# Reading a Nanobody Interface on the TipAS Domain

The surface this nanobody covers on the TipAS antibiotic-recognition domain-containing protein from Actinomycetota is mostly helical, with nonpolar side chains lying among charged ones.

The target sequence: MKDSEVFEGADDVQQEKWERDLIEKYPESASHVAESKQRMSGWSKEDVVLIQKELAEIDARLVELIDAGVEPEDSRTQDVIADHFRWVSQFWSPNAEAYVALGDMYNESPDFLERFNGIHPKLAPFQRDAMAHYALNALINE

The starting nanobody: QVQLQESGGGLVQPGGSLRLSCAASGTTLDIRIMGWYRQAPGKERELVASIVGDRAIKYAESVEGRFTISRDNVKNTLYLQMNSLKPEDTAMYYCRDNNGRSWGQGTQVTVSS

The two are predicted to dock like this:
Amino acid sequence: MKDSEVFEGADDVQQEKWERDLIEKYPESASHVAESKQRMSGWSKEDVVLIQKELAEIDARLVELIDAGVEPEDSRTQDVIADHFRWVSQFWSPNAEAYVALGDMYNESPDFLERFNGIHPKLAPFQRDAMAHYALNALINE
Amino acid sequence: QVQLQESGGGLVQPGGSLRLSCAASGTTLDIRIMGWYRQAPGKERELVASIVGDRAIKYAESVEGRFTISRDNVKNTLYLQMNSLKPEDTAMYYCRDNNGRSWGQGTQVTVSS
Repeated sequence: MKDSEVFEGADDVQQEKWERDLIEKYPESASHVAESKQRMSGWSKEDVVLIQKELAEIDARLVELIDAGVEPEDSRTQDVIADHFRWVSQFWSPNAEAYVALGDMYNESPDFLERFNGIHPKLAPFQRDAMAHYALNALINE
Repeated sequence: QVQLQESGGGLVQPGGSLRLSCAASGTTLDIRIMGWYRQAPGKERELVASIVGDRAIKYAESVEGRFTISRDNVKNTLYLQMNSLKPEDTAMYYCRDNNGRSWGQGTQVTVSS
């Protein structure tokens, strides 16, 4: 049995919709979706719980920075984004352009935007901009 | 598939300005990472500026404050506004689509006293 609703309670139907929307918008992501499914098939229930906690901690740290008036390109924000990049890398291995596309999808997919707005009204655009900065400064020249 | 055509280079006196253009065809540039590079004679090609949509911009330290990268999604065109030009800015300037490894043919900028 798969307790793989990693994105806050998504069931198999929601996961399939997310995958179709991602591939439709970003056709290059089809291989990333397949890789994520392969990796997740080996996860225990304990792995899923830990992954969800890690994401919640990342969210909380970003909210603190937003509330403190810290900018997306600030080194403190970029440290949190580095943790987010490693979190995403547990599912698939993003390159710079894929990481930018993921941040755009957080703001363009109704399901993702609802999740982010439920946490903080500025989170989705803040994180998108921070991820783009990280891609240009940490992922392009490596 | 993606084709890039630079224009706007030329000869200019120190302190002058030029605006480079890079027209793209064969695709849209909406989420692509685009950049301007330059190569002076005898030197390696170096990054001048890069941009991701309207989200993030990076400049080389040597041009920050003098150059501005921008993008017009309607015209599918990337720009580099170059102000306060110096002789060390003399180089062939290239537009690049980072994902496709595509380069334009380049446009010469010469800053001479």

At the outset, binder Ile33, Val52 and Ala56 cover a patch formed by target Ala96, Val100, Ala132, Leu136 and Ile140. Binder Arg55 and Asn99 meet the target's acidic Asp104 and Glu97, respectively. Numbering runs sequentially along each chain and follows no antibody scheme.

However plausible they seem, all structures and binding effects here are computed, not measured. Each mutant is made from the best design so far, the baseline, and compared with it.

## G53M

Q: Suppose G53M is introduced into the binder's CDR2. What happens to binding?

A: It is predicted to weaken greatly. Gly53 has no stable contact with the target, and the mutant has no reliable bound position. A long, nonpolar side chain may fit poorly here, though the contacts do not establish that.

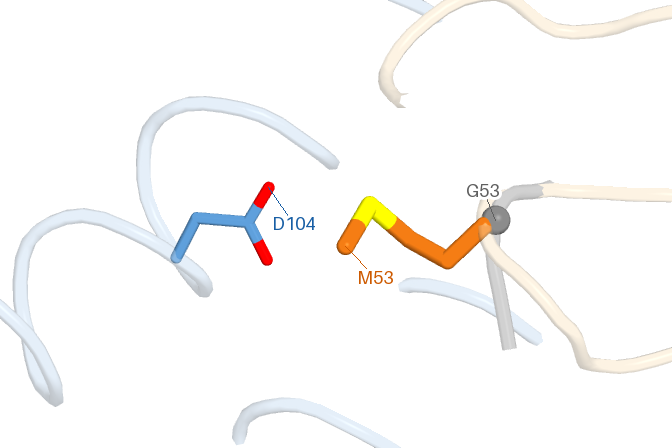
G53M overlaid on the baseline pose near target Asp104, with the old residue gray, the new one orange and the target's residues blue. In every panel, a dashed line is a polar contact in that particular model; the text counts only contacts that most of the models share.

## N99W

Q: Is N99W, in CDR3, likely to harm binding?

A: No, it is predicted to be about neutral. Asn99 hydrogen-bonds to target Glu97 and rests against it. Tryptophan also touches Glu97, bonds to it through the backbone and reaches target Glu28. The added contact brings no clear benefit, so Asn99 stays.

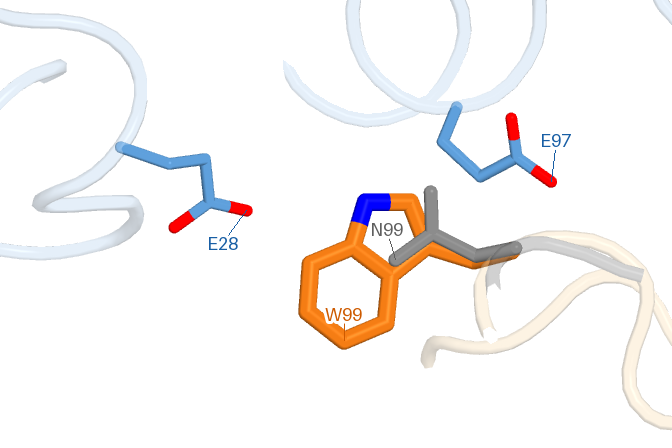
N99W beside target Glu28 and Glu97.

## I33Y and A56V

Q: True or false: the mutant with I33Y and A56V binds less tightly than the baseline.

A: True, much less tightly in the prediction. Ile33 in CDR1 lies against target Ala96, Glu97, Leu136 and Ile140, while Ala56 in CDR2 meets target Ala132 and Leu136. With both enlarged, no convincing complex emerges, and neither mutation can be blamed alone.

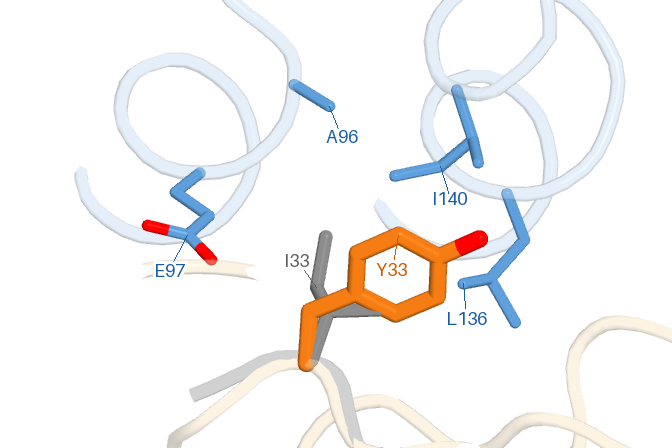
I33Y overlaid on the baseline pose among target Ala96, Glu97, Leu136 and Ile140.

## S50Y and K58R

Q: What happens if CDR2 receives both S50Y and K58R?

A: Predicted binding falls sharply. Both original residues graze target Leu136, and Lys58 also brushes target Asn137. The mutant's placement is uncertain, and such light contacts do not explain the loss.

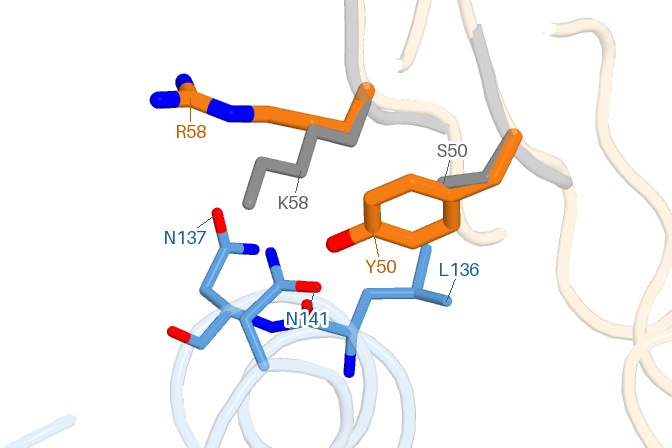
S50Y and K58R overlaid on the baseline pose near target Leu136, Asn137 and Asn141.

## R55M

Q: Is R55M likely to be harmful?

A: Yes, weaker binding is expected. Arg55 in CDR2 forms a salt bridge with target Asp104 and leans on target Arg128 and Ala132. Methionine is long but uncharged, so losing the bridge may be why this mutant finds no dependable fit.

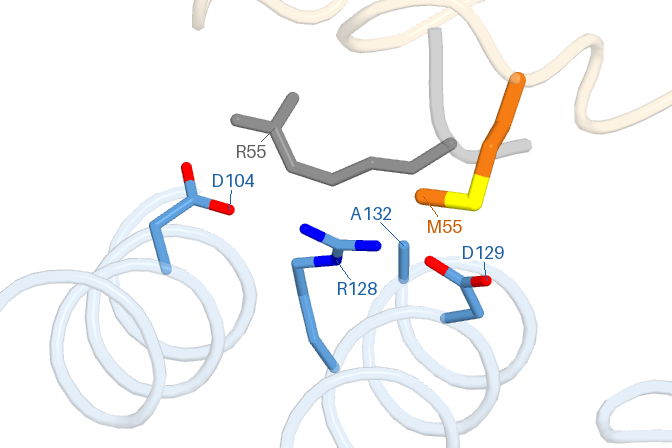
R55M overlaid on the baseline pose near target Asp104, Arg128, Asp129 and Ala132.

## V52G

Q: True or false: V52G loosens the binder's hold.

A: True, and the computed loss is large. Val52 in CDR2 sits against target Val100 and Leu136. Glycine has no side chain to cover these nonpolar residues and makes the loop more flexible. Either change could explain why the complex becomes uncertain.

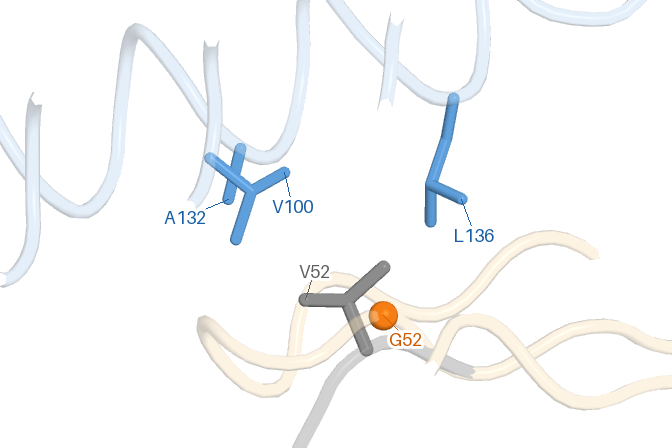
V52G overlaid on the baseline pose by target Val100, Ala132 and Leu136.

## N98E

Q: Suppose N98E goes into CDR3. How does binding respond?

A: It is expected to weaken. Asn98 only skims target Glu97 and Ile140, and the mutant cannot be placed with confidence. Repulsion is plausible, since glutamate adds negative charge where binder Asp97 already lies close to target Glu97.

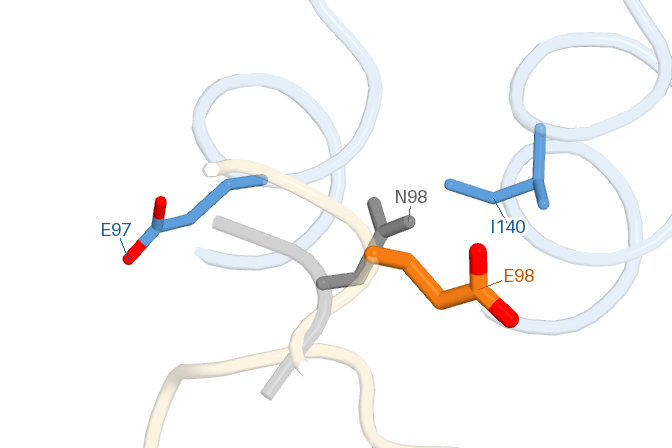
N98E beside target Glu97 and Ile140.

## V52F and N98L

Q: Are V52F and N98L together likely to hurt binding?

A: Yes, severely, according to the prediction. The mutant has no well-defined bound arrangement. Phenylalanine may crowd target Val100 and Leu136, where valine fits, but leucine also replaces Asn98 near target Glu97 and Ile140, so the effects cannot be separated.

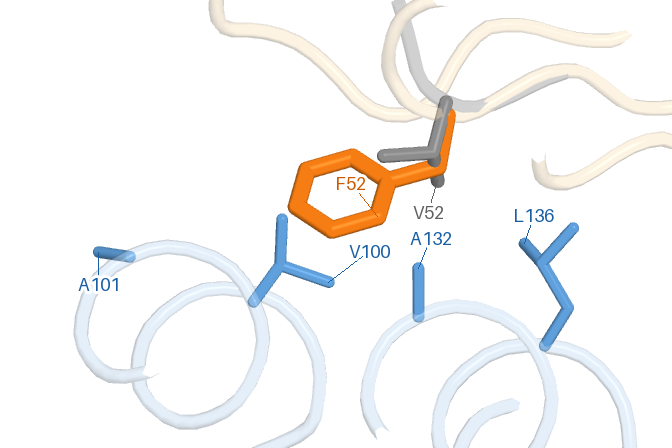
V52F overlaid on the baseline pose among target Val100, Ala101, Ala132 and Leu136.

## A56L

Q: True or false: the A56L mutant binds less tightly than the baseline.

A: True, its modelled binding is far weaker. The small methyl group of Ala56 touches target Ala132 and Leu136. Leucine yields no trustworthy complex, perhaps because it needs more room than this helix face allows.

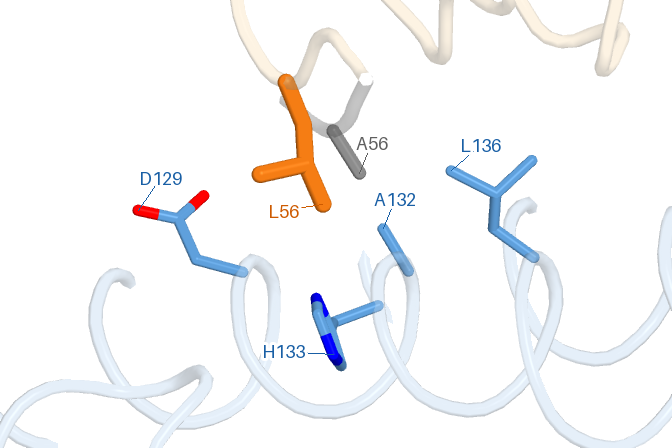
A56L facing target Asp129, Ala132, His133 and Leu136.

## N98F and N99K

Q: Suppose CDR3 takes N98F and N99K together. What happens to binding?

A: It is predicted to improve, and this mutant becomes the baseline. Phe98 rests on target Ile140, which asparagine only grazes. Lys99 gives up the hydrogen bond to target Glu97 but stays against it and forms a salt bridge with target Glu28. Both pairings make chemical sense, though neither mutation is tested alone.

Elsewhere, binder Arg32 gains contact with target Val100 and Glu97, including a backbone hydrogen bond to the latter. Binder Ile33 and Ala56 leave target Leu136, and binder Arg55 leaves target Ala132.

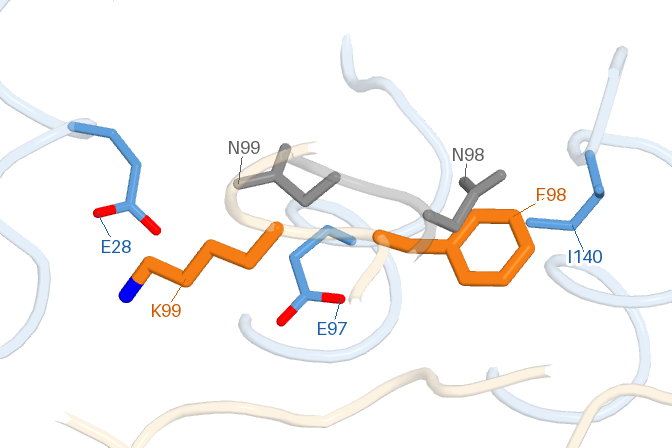
N98F and N99K with target Glu28, Glu97 and Ile140.

## A56V

Q: Is A56V likely to harm this new baseline?

A: Yes, the predicted damage is large. Ala56 now touches only target Ala132, and with valine the binder has no reliable placement. A branched side chain may be hard to accommodate as the loop currently sits.

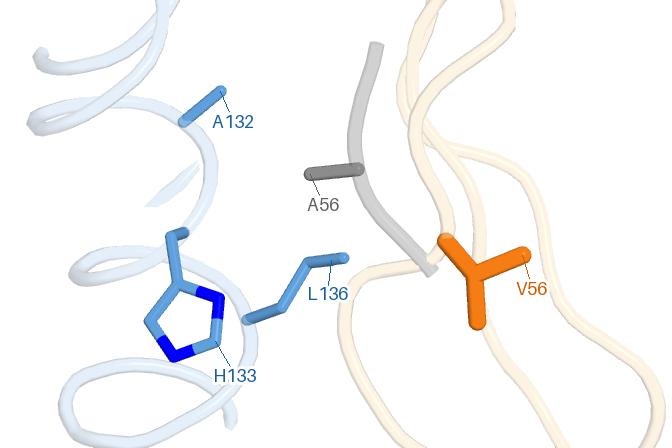
A56V overlaid on the baseline pose near target Ala132, His133 and Leu136.

## G53N

Q: True or false: G53N weakens binding.

A: False; tighter binding is predicted, and Asn53 joins the baseline. Where glycine makes no lasting contact, asparagine just reaches target Asp104, while binder Arg32 loses its packing against target Glu97. A short polar group may suit this acidic neighbor better than methionine does, but so faint a contact hardly explains the gain.

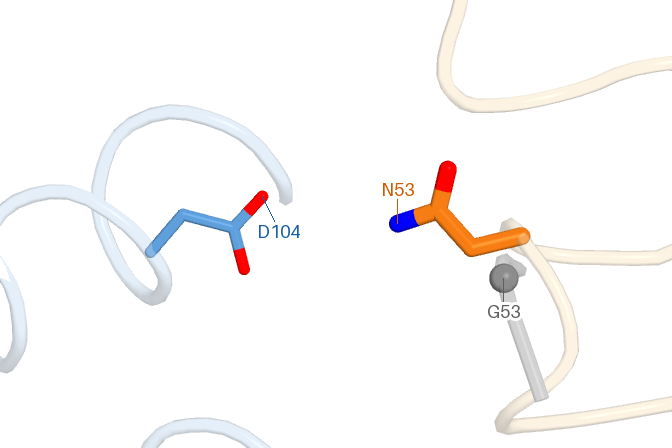
G53N beside target Asp104.

## R32T and I33D

Q: What if R32T and I33D are introduced into CDR1?

A: Computed binding drops steeply. In the baseline, Arg32 lies across target Val100 and Ala101 and forms a salt bridge with Asp104. Ile33 covers target Ala96, Glu97, Val100 and Ile140, and both binder residues make backbone hydrogen bonds to Glu97. The mutant has no credible fit, possibly from losing the bridge, putting an acid on a largely nonpolar patch, or both.

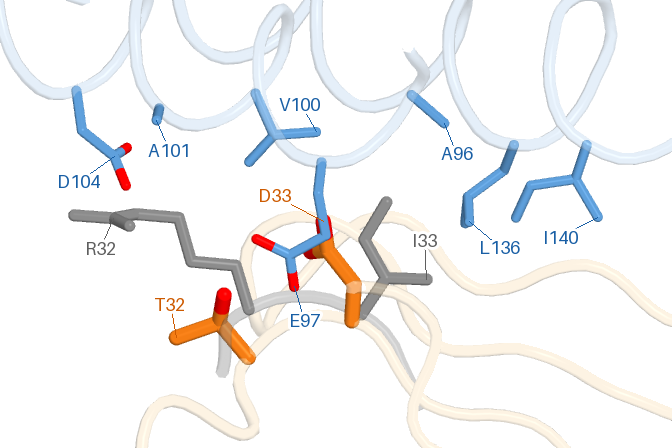
R32T and I33D overlaid on the baseline pose near target Ala96, Glu97, Val100, Asp104 and Ile140.

## A56V alongside Asn53

Q: Is A56V likely to be harmful with Asn53 in place?

A: No, it is predicted to help, and it is carried forward. Val56 keeps alanine's contact with target Ala132 and adds His133. Binder Asn53 now hydrogen-bonds to target Asp104, and binder Arg32 settles against that same residue.

Only Asn53 distinguishes this mutant from the previous A56V mutant, so the effect of valine depends on position 53. Perhaps asparagine positions CDR2 so that valine has room.

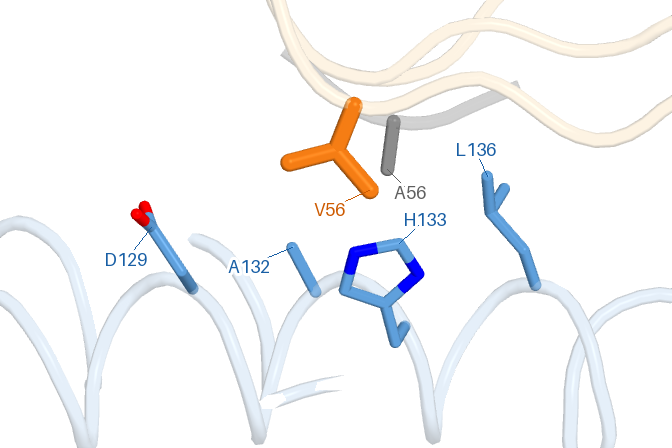
A56V facing target Asp129, Ala132, His133 and Leu136.

## R32A

Q: True or false: the R32A mutant holds the target less tightly than the baseline.

A: True, as modelled. Alanine keeps the backbone hydrogen bond to target Glu97 but loses the Asp104 salt bridge and the packing along Val100, Ala101 and Asp104. Binder framework residue Leu47 also leaves target Ile140. Binder Lys99 regains its bridge to target Glu28, which has lapsed in the baseline, but this apparently does not compensate.

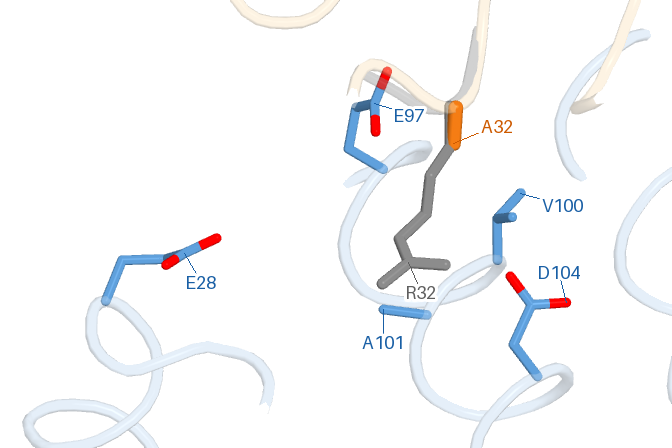
R32A with target Glu28, Glu97, Val100, Ala101 and Asp104.

## K58Y

Q: Suppose K58Y is introduced. What becomes of binding?

A: It is expected to weaken greatly. Lys58 now lies along target Leu136 and Asn137 and hydrogen-bonds to the latter. The mutant's position is uncertain, and a rigid ring may be unable to follow the path of a flexible lysine.

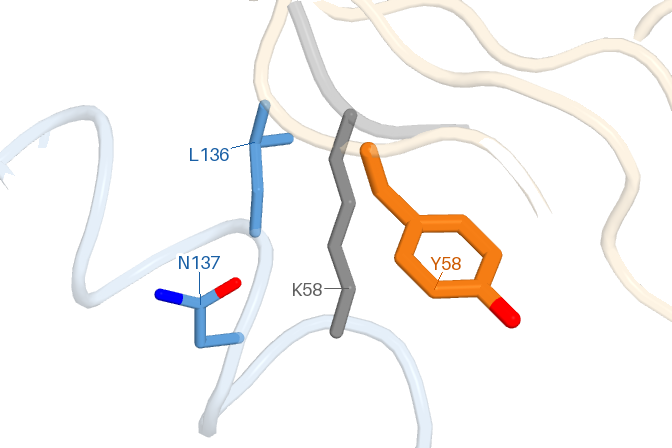
K58Y overlaid on the baseline pose by target Leu136 and Asn137.

## R32Y

Q: Is R32Y likely to harm binding?

A: Yes, a large loss is predicted. Tyrosine lies against target Glu97, Val100, Ala101 and Asp104, yet lacks arginine's salt bridge to Asp104 and backbone hydrogen bond to Glu97. Alanine keeps that backbone bond and suffers less, which suggests that coverage cannot replace these polar links.

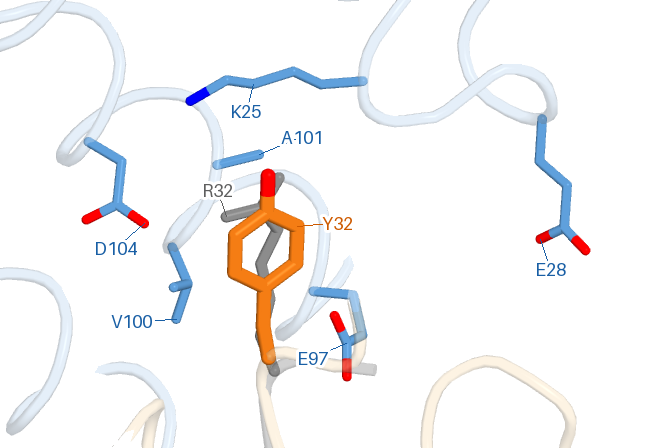
R32Y with target Glu97, Val100, Ala101 and Asp104.

## I33Y

Q: True or false: I33Y alone makes the baseline bind less tightly.

A: True, by a wide predicted margin. Ile33 nestles among target Ala96, Glu97, Val100 and Ile140, with a backbone hydrogen bond to Glu97. Tyrosine gives no convincing complex, plausibly because this spot prefers a compact, nonpolar side chain.

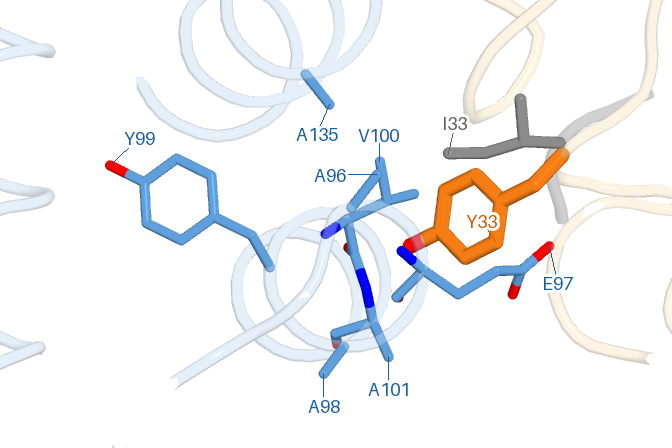
I33Y overlaid on the baseline pose near target Ala96, Glu97, Val100 and Ala135.

## What this target wants

The best design carries G53N, A56V, N98F and N99K. It is predicted to bind far better than the starting nanobody, with a confidently modelled interface.

Its sequence: QVQLQESGGGLVQPGGSLRLSCAASGTTLDIRIMGWYRQAPGKERELVASIVNDRVIKYAESVEGRFTISRDNVKNTLYLQMNSLKPEDTAMYYCRDFKGRSWGQGTQVTVSS

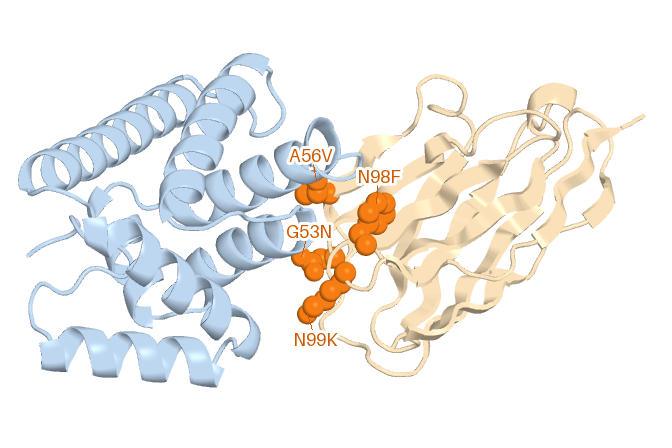
The final complex, with the target pale blue, the binder pale orange and the side chains changed by G53N, A56V, N98F and N99K as orange spheres.

The predictions favor nonpolar side chains matched to the available space. Binder Ile33 and Val52 meet target Val100, binder Phe98 covers target Ile140, and binder Val56 rests on target Ala132 and His133. Val56 helps only once Asn53 is present, and Phe98 is supported only as a pair with Lys99, which ends up against target Glu97.

Around this patch, they favor positive or hydrogen-bonding groups. Binder Arg32 and Asn53 engage target Asp104, binder Arg55 now bridges to target Asp129 despite the nearby target Arg128, and binder Lys58 bonds to target Asn137. Backbone hydrogen bonds tie CDR1 to target Glu97.

In the binder, the predictions argue against tyrosine at 32, 33 or 58, methionine at 53 or 55, leucine at 56, glutamate at 98, and trimming away the side chain of Arg32 or Val52. Each preference belongs to the design in which it is tested, because a change at a neighboring position can reverse it.